A phenylalanine on the C-terminal tail marks one edge of this site, beside a hydrophobic helical surface bordered by acidic residues. The target is an S100/CaBP-9k-type calcium binding subdomain domain-containing protein from Pseudocrenilabrinae.

Target sequence: MEPQMSKLEEAMEKVLDIFKQKCTRSQTMMKKDLKRTLRAELDNWLQNCKDKTKRDNILRELDENPHDCVNFDEFVYYVTRLMMCSHYYFQK

The starting design is an 86-residue minibinder that meets it with its second and third helices: SEIIERYSAELFDLAGDLARRAKSEGIPLTPEYNALIPFVINLLVRGIARAPSAEDQREAHESARRTVRRVVEELIEMQRRRLAAQ

All structures and binding effects here are computed predictions, not laboratory measurements. Each mutant makes substitutions in the best binder design so far, and target residues are labelled as such.

The first mutant is Phe39→Tyr + Asn42→Leu + Leu43→Gly + Leu44→Phe. The original helix 2 residues together cover target Leu8, Met12, Val15, Phe72, Asp73 and Val76. Predicted binding trails that of the starting design by a wide margin, and no reliable pose emerges. Losing the Leu43 side chain plausibly hollows out the interface, though the other substitutions may contribute.

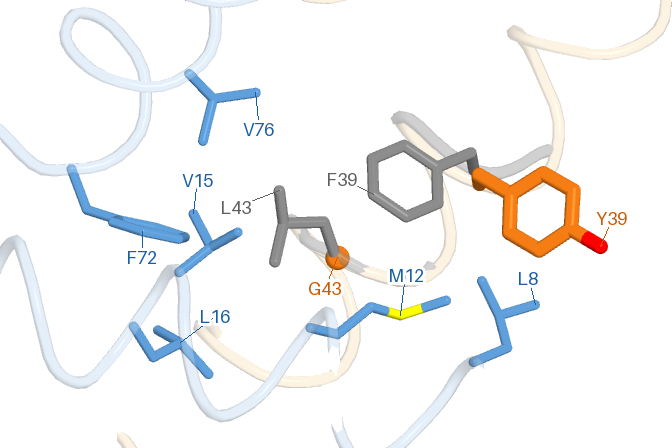
Phe39→Tyr and Leu43→Gly are laid onto the earlier pose, with old side chains gray, new ones orange and target residues, including Leu8, Met12 and Phe72, blue. The close-ups each come from a single predicted structure, whose polar contacts are dashed; the text counts only contacts that most of the models share.

In Tyr33→Ser + Ala60→Gln, the tyrosine lies against target Phe90 and the alanine grazes target Asp73. With these substitutions in place, the target is predicted to be engaged less well than by the starting design. The binder's placement is uncertain, so contacts cannot explain why.

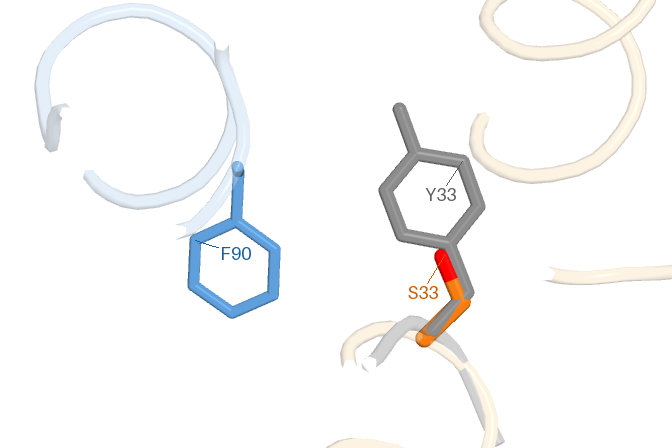
Tyr33→Ser is shown beside target Phe90.

Tyr33→Ser + Pro38→Asp + Gly47→His + Arg82→Gln replaces that tyrosine again. Pro38 has no consistent partner, Gly47 skims target Leu16 and Phe72, and Arg82 hydrogen-bonds to the backbone of target Lys92. The computed verdict is strongly favorable, and all four substitutions are carried forward. His47 now rests against target Leu16 and Phe72, Gln82 bonds to the backbone of target Phe90, and Ser33 and Asp38 make little or no contact. Histidine may fill space that glycine leaves empty, but its effect is not isolated.

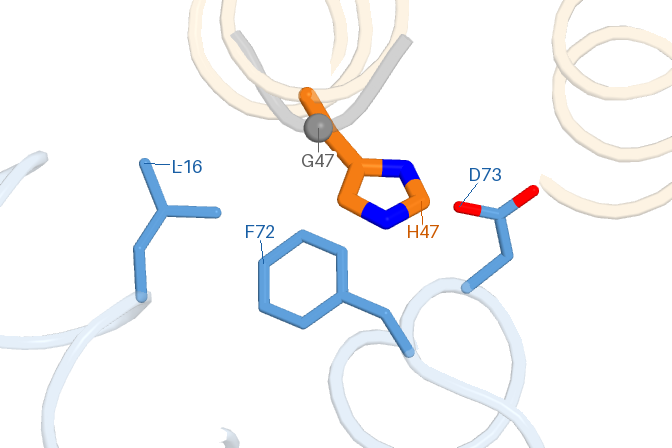
Gly47→His is shown with target Leu16, Phe72 and Asp73.

Ser63→His + Arg70→Tyr alters helix 3, where the serine hydrogen-bonds to target Asn71 and Asp73 and the arginine lies along target Tyr77. Introduced into the best design so far, the pair produces a large predicted loss in binding. Tyr70 keeps the arginine's partner, while His63 meets target Asp73 with neither hydrogen bond, suggesting that a small hydroxyl suits this polar spot.

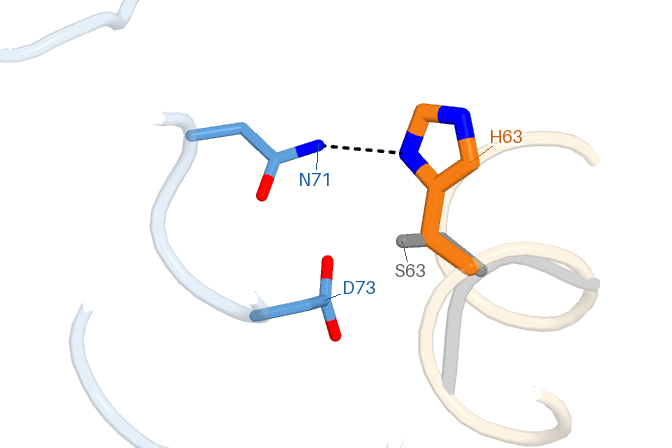
Ser63→His is shown with target Asn71 and Asp73.

His47→Gly + Gln82→Arg reverts the residue covering target Leu16 and Phe72 and the one bonded to target Phe90. In the model, this seems highly unfavorable to binding. Gly47 scarcely reaches its partners, and Arg82 leans on target Lys92 without the backbone bond. Since Ser33 and Asp38 remain, the earlier gain probably owes much to His47, Gln82 or both.

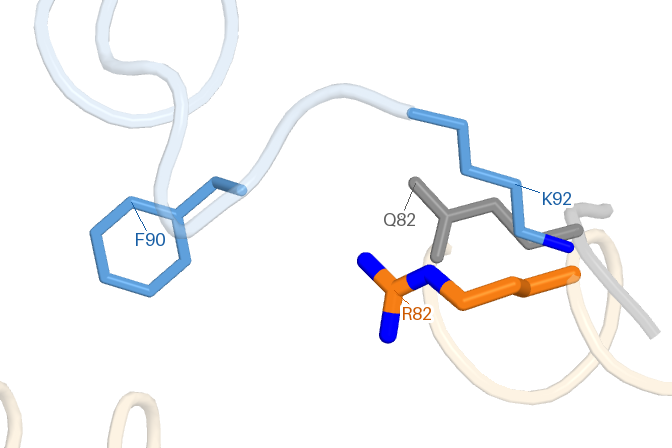
Gln82→Arg is shown with target Phe90 and Lys92.

In Ser33→Ile + Phe39→Trp, the serine brushes target Phe90 and the phenylalanine sits on target Leu8 and Met12. Predicted binding falls far behind that of the best design so far. Ile33 has no lasting contact, and although Trp39 additionally reaches target Val15, binder Leu36 loses target Met84. The larger ring may shift the helix.

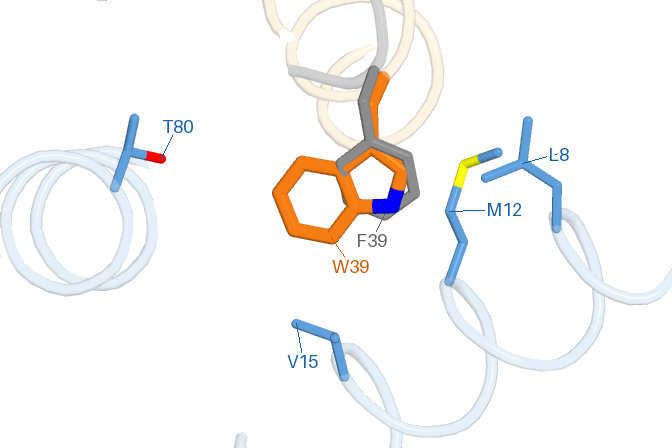
Phe39→Trp is shown with target Leu8, Met12, Val15 and Thr80.

Ala60→Gln + Ala64→Thr changes two helix 3 residues near target Asp73, which Ala60 grazes and Ala64 bonds through its backbone. With both in place, the target is predicted to be engaged better than by the best design so far, and both are kept. Thr64 retains the backbone bond and adds a side-chain hydrogen bond to the aspartate, while Gln60 remains marginal. The new hydroxyl is the likelier cause, though it is not tested alone.

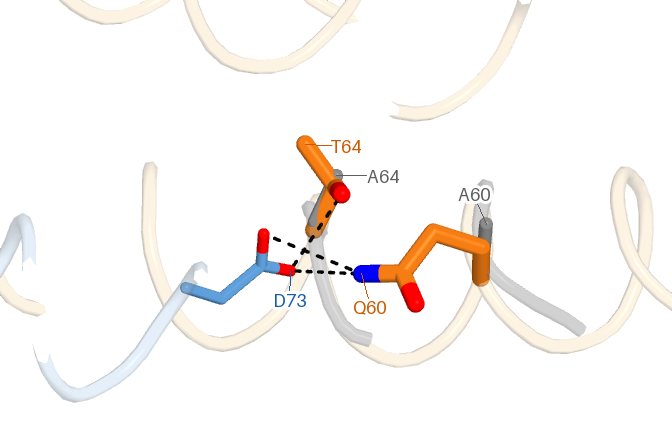
Ala64→Thr and Ala60→Gln are shown with target Asp73.

For Thr67→Leu + Arg70→Lys, the old residues touch target Asp73 and Tyr77, respectively. The predicted verdict is strongly unfavorable. Both contacts persist and Leu67 also reaches target Tyr77, but binder Glu74 loses its salt bridge to target Lys54. Extra bulk may disturb the fit of helix 3.

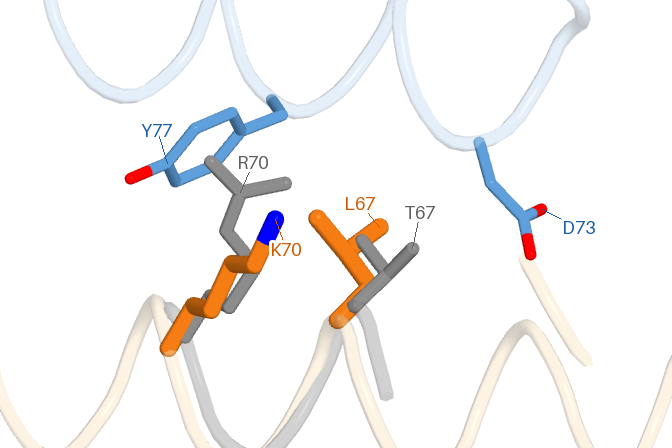
Thr67→Leu and Arg70→Lys are shown with target Asp73 and Tyr77.

In Leu36→Val + His47→Ala, the leucine nestles among target Thr80, Met84 and Phe90, and the histidine spans target Leu16 and Phe72. The pair produces a large loss in computed binding. Val36 touches target Met83 and Phe90, and Ala47 keeps only target Phe72. The shorter side chains probably underfill these hydrophobic patches.

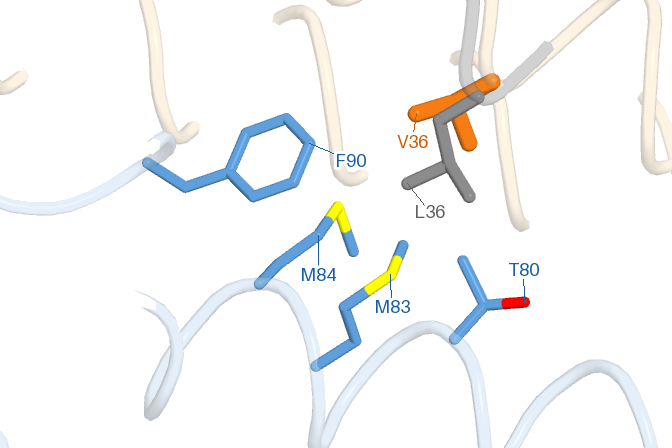
Leu36→Val is shown with target Thr80, Met83, Met84 and Phe90.

Glu32→Tyr + Leu43→Met replaces a glutamate against target Tyr89 and Phe90 and a leucine among target Met12, Val15, Phe72 and Val76. This appears very unfavorable to modelled binding. Both new residues keep those partners, so local contacts do not explain the result. Elsewhere, binder Arg46 loses its salt bridge to target Glu13, which may contribute.

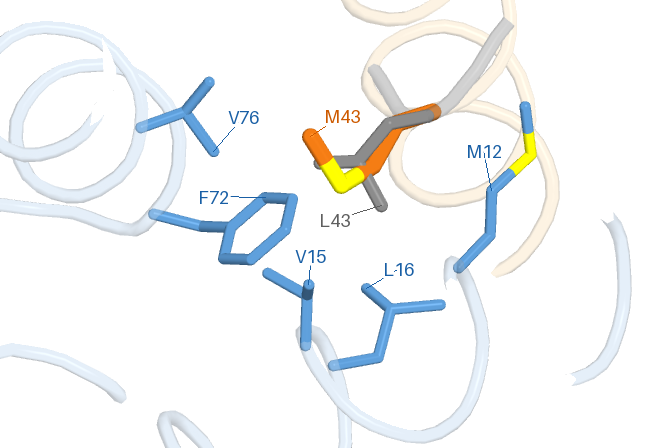
Leu43→Met is shown with target Met12, Val15, Phe72 and Val76.

Val40→Ile + His47→Val + Ser63→Ala + Gln82→Arg spans both helices. Val40 touches target Val76, His47 covers target Leu16 and Phe72, and Ser63 and Gln82 bond to target Asp73 and Phe90, respectively. Predicted binding lags far behind that of the best design so far. Ile40 gains target Thr80, but Val47 misses target Leu16 and both hydrogen bonds disappear, losses that likely outweigh the added packing.

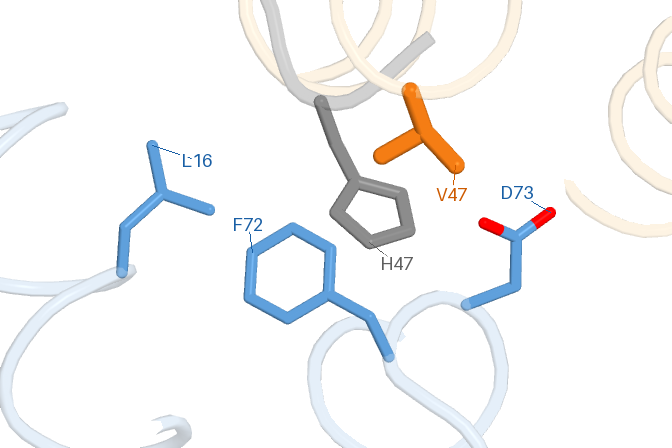
His47→Val is shown with target Leu16, Phe72 and Asp73.

Glu32→Lys + Leu36→Phe + Arg46→Leu + Arg50→Glu replaces two neighbors of target Phe90 and two arginines paired with target Glu13. With this set in place, the target is expected to be engaged far worse, and the pose is unreliable. Removing both positive charges and putting an acid near that glutamate is one plausible cause.

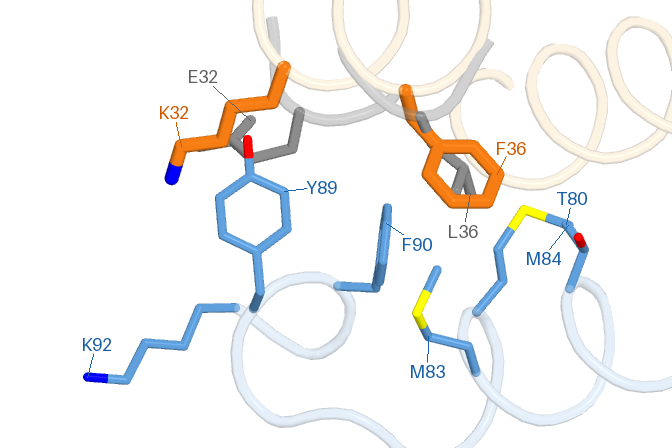
Leu36→Phe and Glu32→Lys are shown with target Met83, Met84, Tyr89 and Phe90.

Next is Arg46→Leu + Gln60→Arg + Glu74→Asp + Met78→Ile. Arg46 pairs with target Glu13, Gln60 grazes target Asp73, Glu74 bridges target Lys54 and Arg81, and Met78 touches target Phe90. The computed verdict is heavily unfavorable. Arg60 bonds to target Gln27 and Ile78 shifts to target Met84, but Leu46 and Asp74 form no salt bridges. Aspartate keeps the charge yet is probably too short to reach the basic residues.

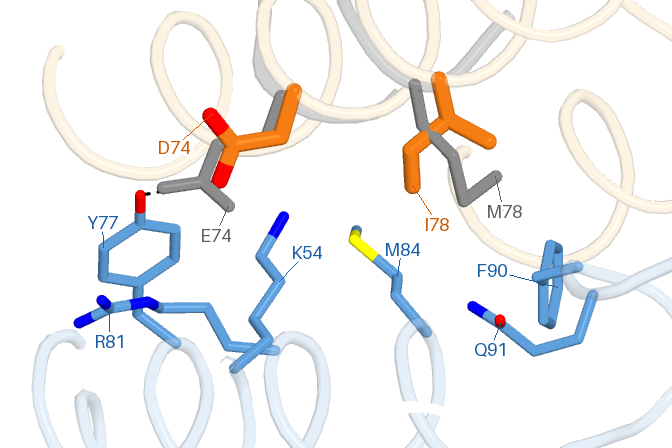
Glu74→Asp and Met78→Ile are shown with target Lys54, Tyr77, Arg81, Met84 and Phe90.

In Arg46→Leu + His47→Phe, the arginine stretches over target Glu9, Met12, Glu13 and Leu16, and the histidine over target Leu16 and Phe72. Introduced into the best design so far, the pair produces a steep predicted loss. Leu46 keeps only target Met12, and Phe47 only target Phe72. Hydrophobicity apparently cannot replace charge and fit here.

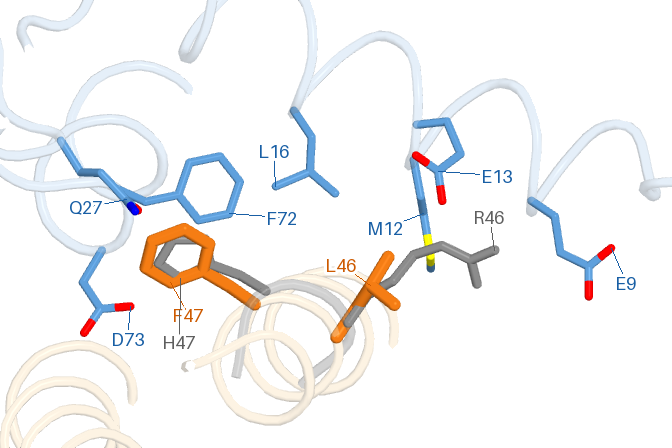
Arg46→Leu and His47→Phe are shown with target Glu9, Met12, Glu13, Leu16 and Phe72.

Glu32→Ile + Met78→Ala replaces two residues touching target Phe90, the glutamate also meeting target Tyr89. This seems deeply unfavorable to predicted binding. No dependable pose results, so a weakened hold on the target's tail is only a possibility.

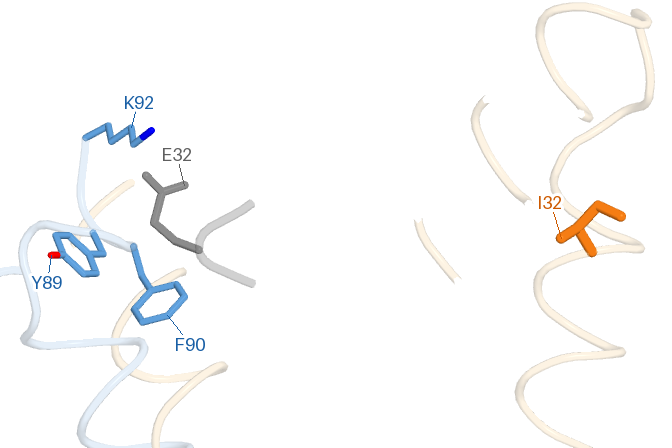
Glu32→Ile is laid onto the earlier pose beside target Tyr89, Phe90 and Lys92.

In Glu32→Ser + Leu43→Val + Thr67→Arg + Leu75→Ile, Glu32 and Leu75 both touch target Phe90, Leu43 sits in the patch around target Met12, and Thr67 meets target Asp73. Computed binding falls far short of the best design so far. The model cannot place the binder with confidence, and no single substitution can be blamed.

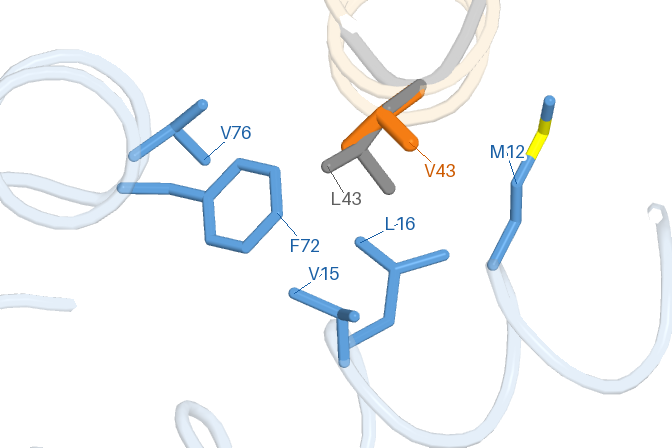
Leu43→Val is laid onto the earlier pose among target Met12, Val15, Phe72 and Val76.

The best design overall carries Tyr33→Ser + Pro38→Asp + Gly47→His + Ala60→Gln + Ala64→Thr + Arg82→Gln. Its interface is confidently modelled, and it is predicted to bind far better than the start.

Final sequence: SEIIERYSAELFDLAGDLARRAKSEGIPLTPESNALIDFVINLLVRHIARAPSAEDQREQHESTRRTVRRVVEELIEMQRRQLAAQ

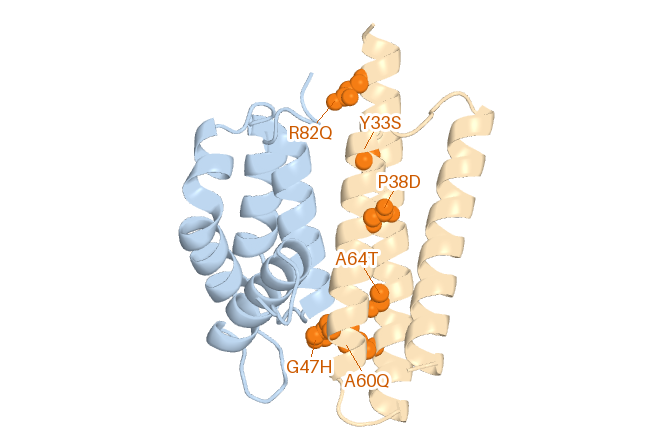
The final complex shows the target in pale blue, the binder in pale orange and side chains that differ from the start as orange spheres.

The predictions favor a hydrophobic face on binder helix 2, with Leu36 against target Met84 and Phe90, Phe39 and Leu43 around target Met12, and His47 spanning target Leu16 and Phe72. Around that face they favor matched polar groups: Arg46 and Arg50 for target Glu13, small hydroxyls at positions 63 and 64 for target Asp73, and the full reach of Glu74 for target Lys54 and Arg81. Binder Glu32, Leu75, Met78 and Gln82 hold the target's tail. Because substitutions come in groups, each preference is an inference. The predictions argue against shrinking the core side chains, removing salt bridges, or adding bulk at positions 39, 63 and 67, even where it brings a new contact.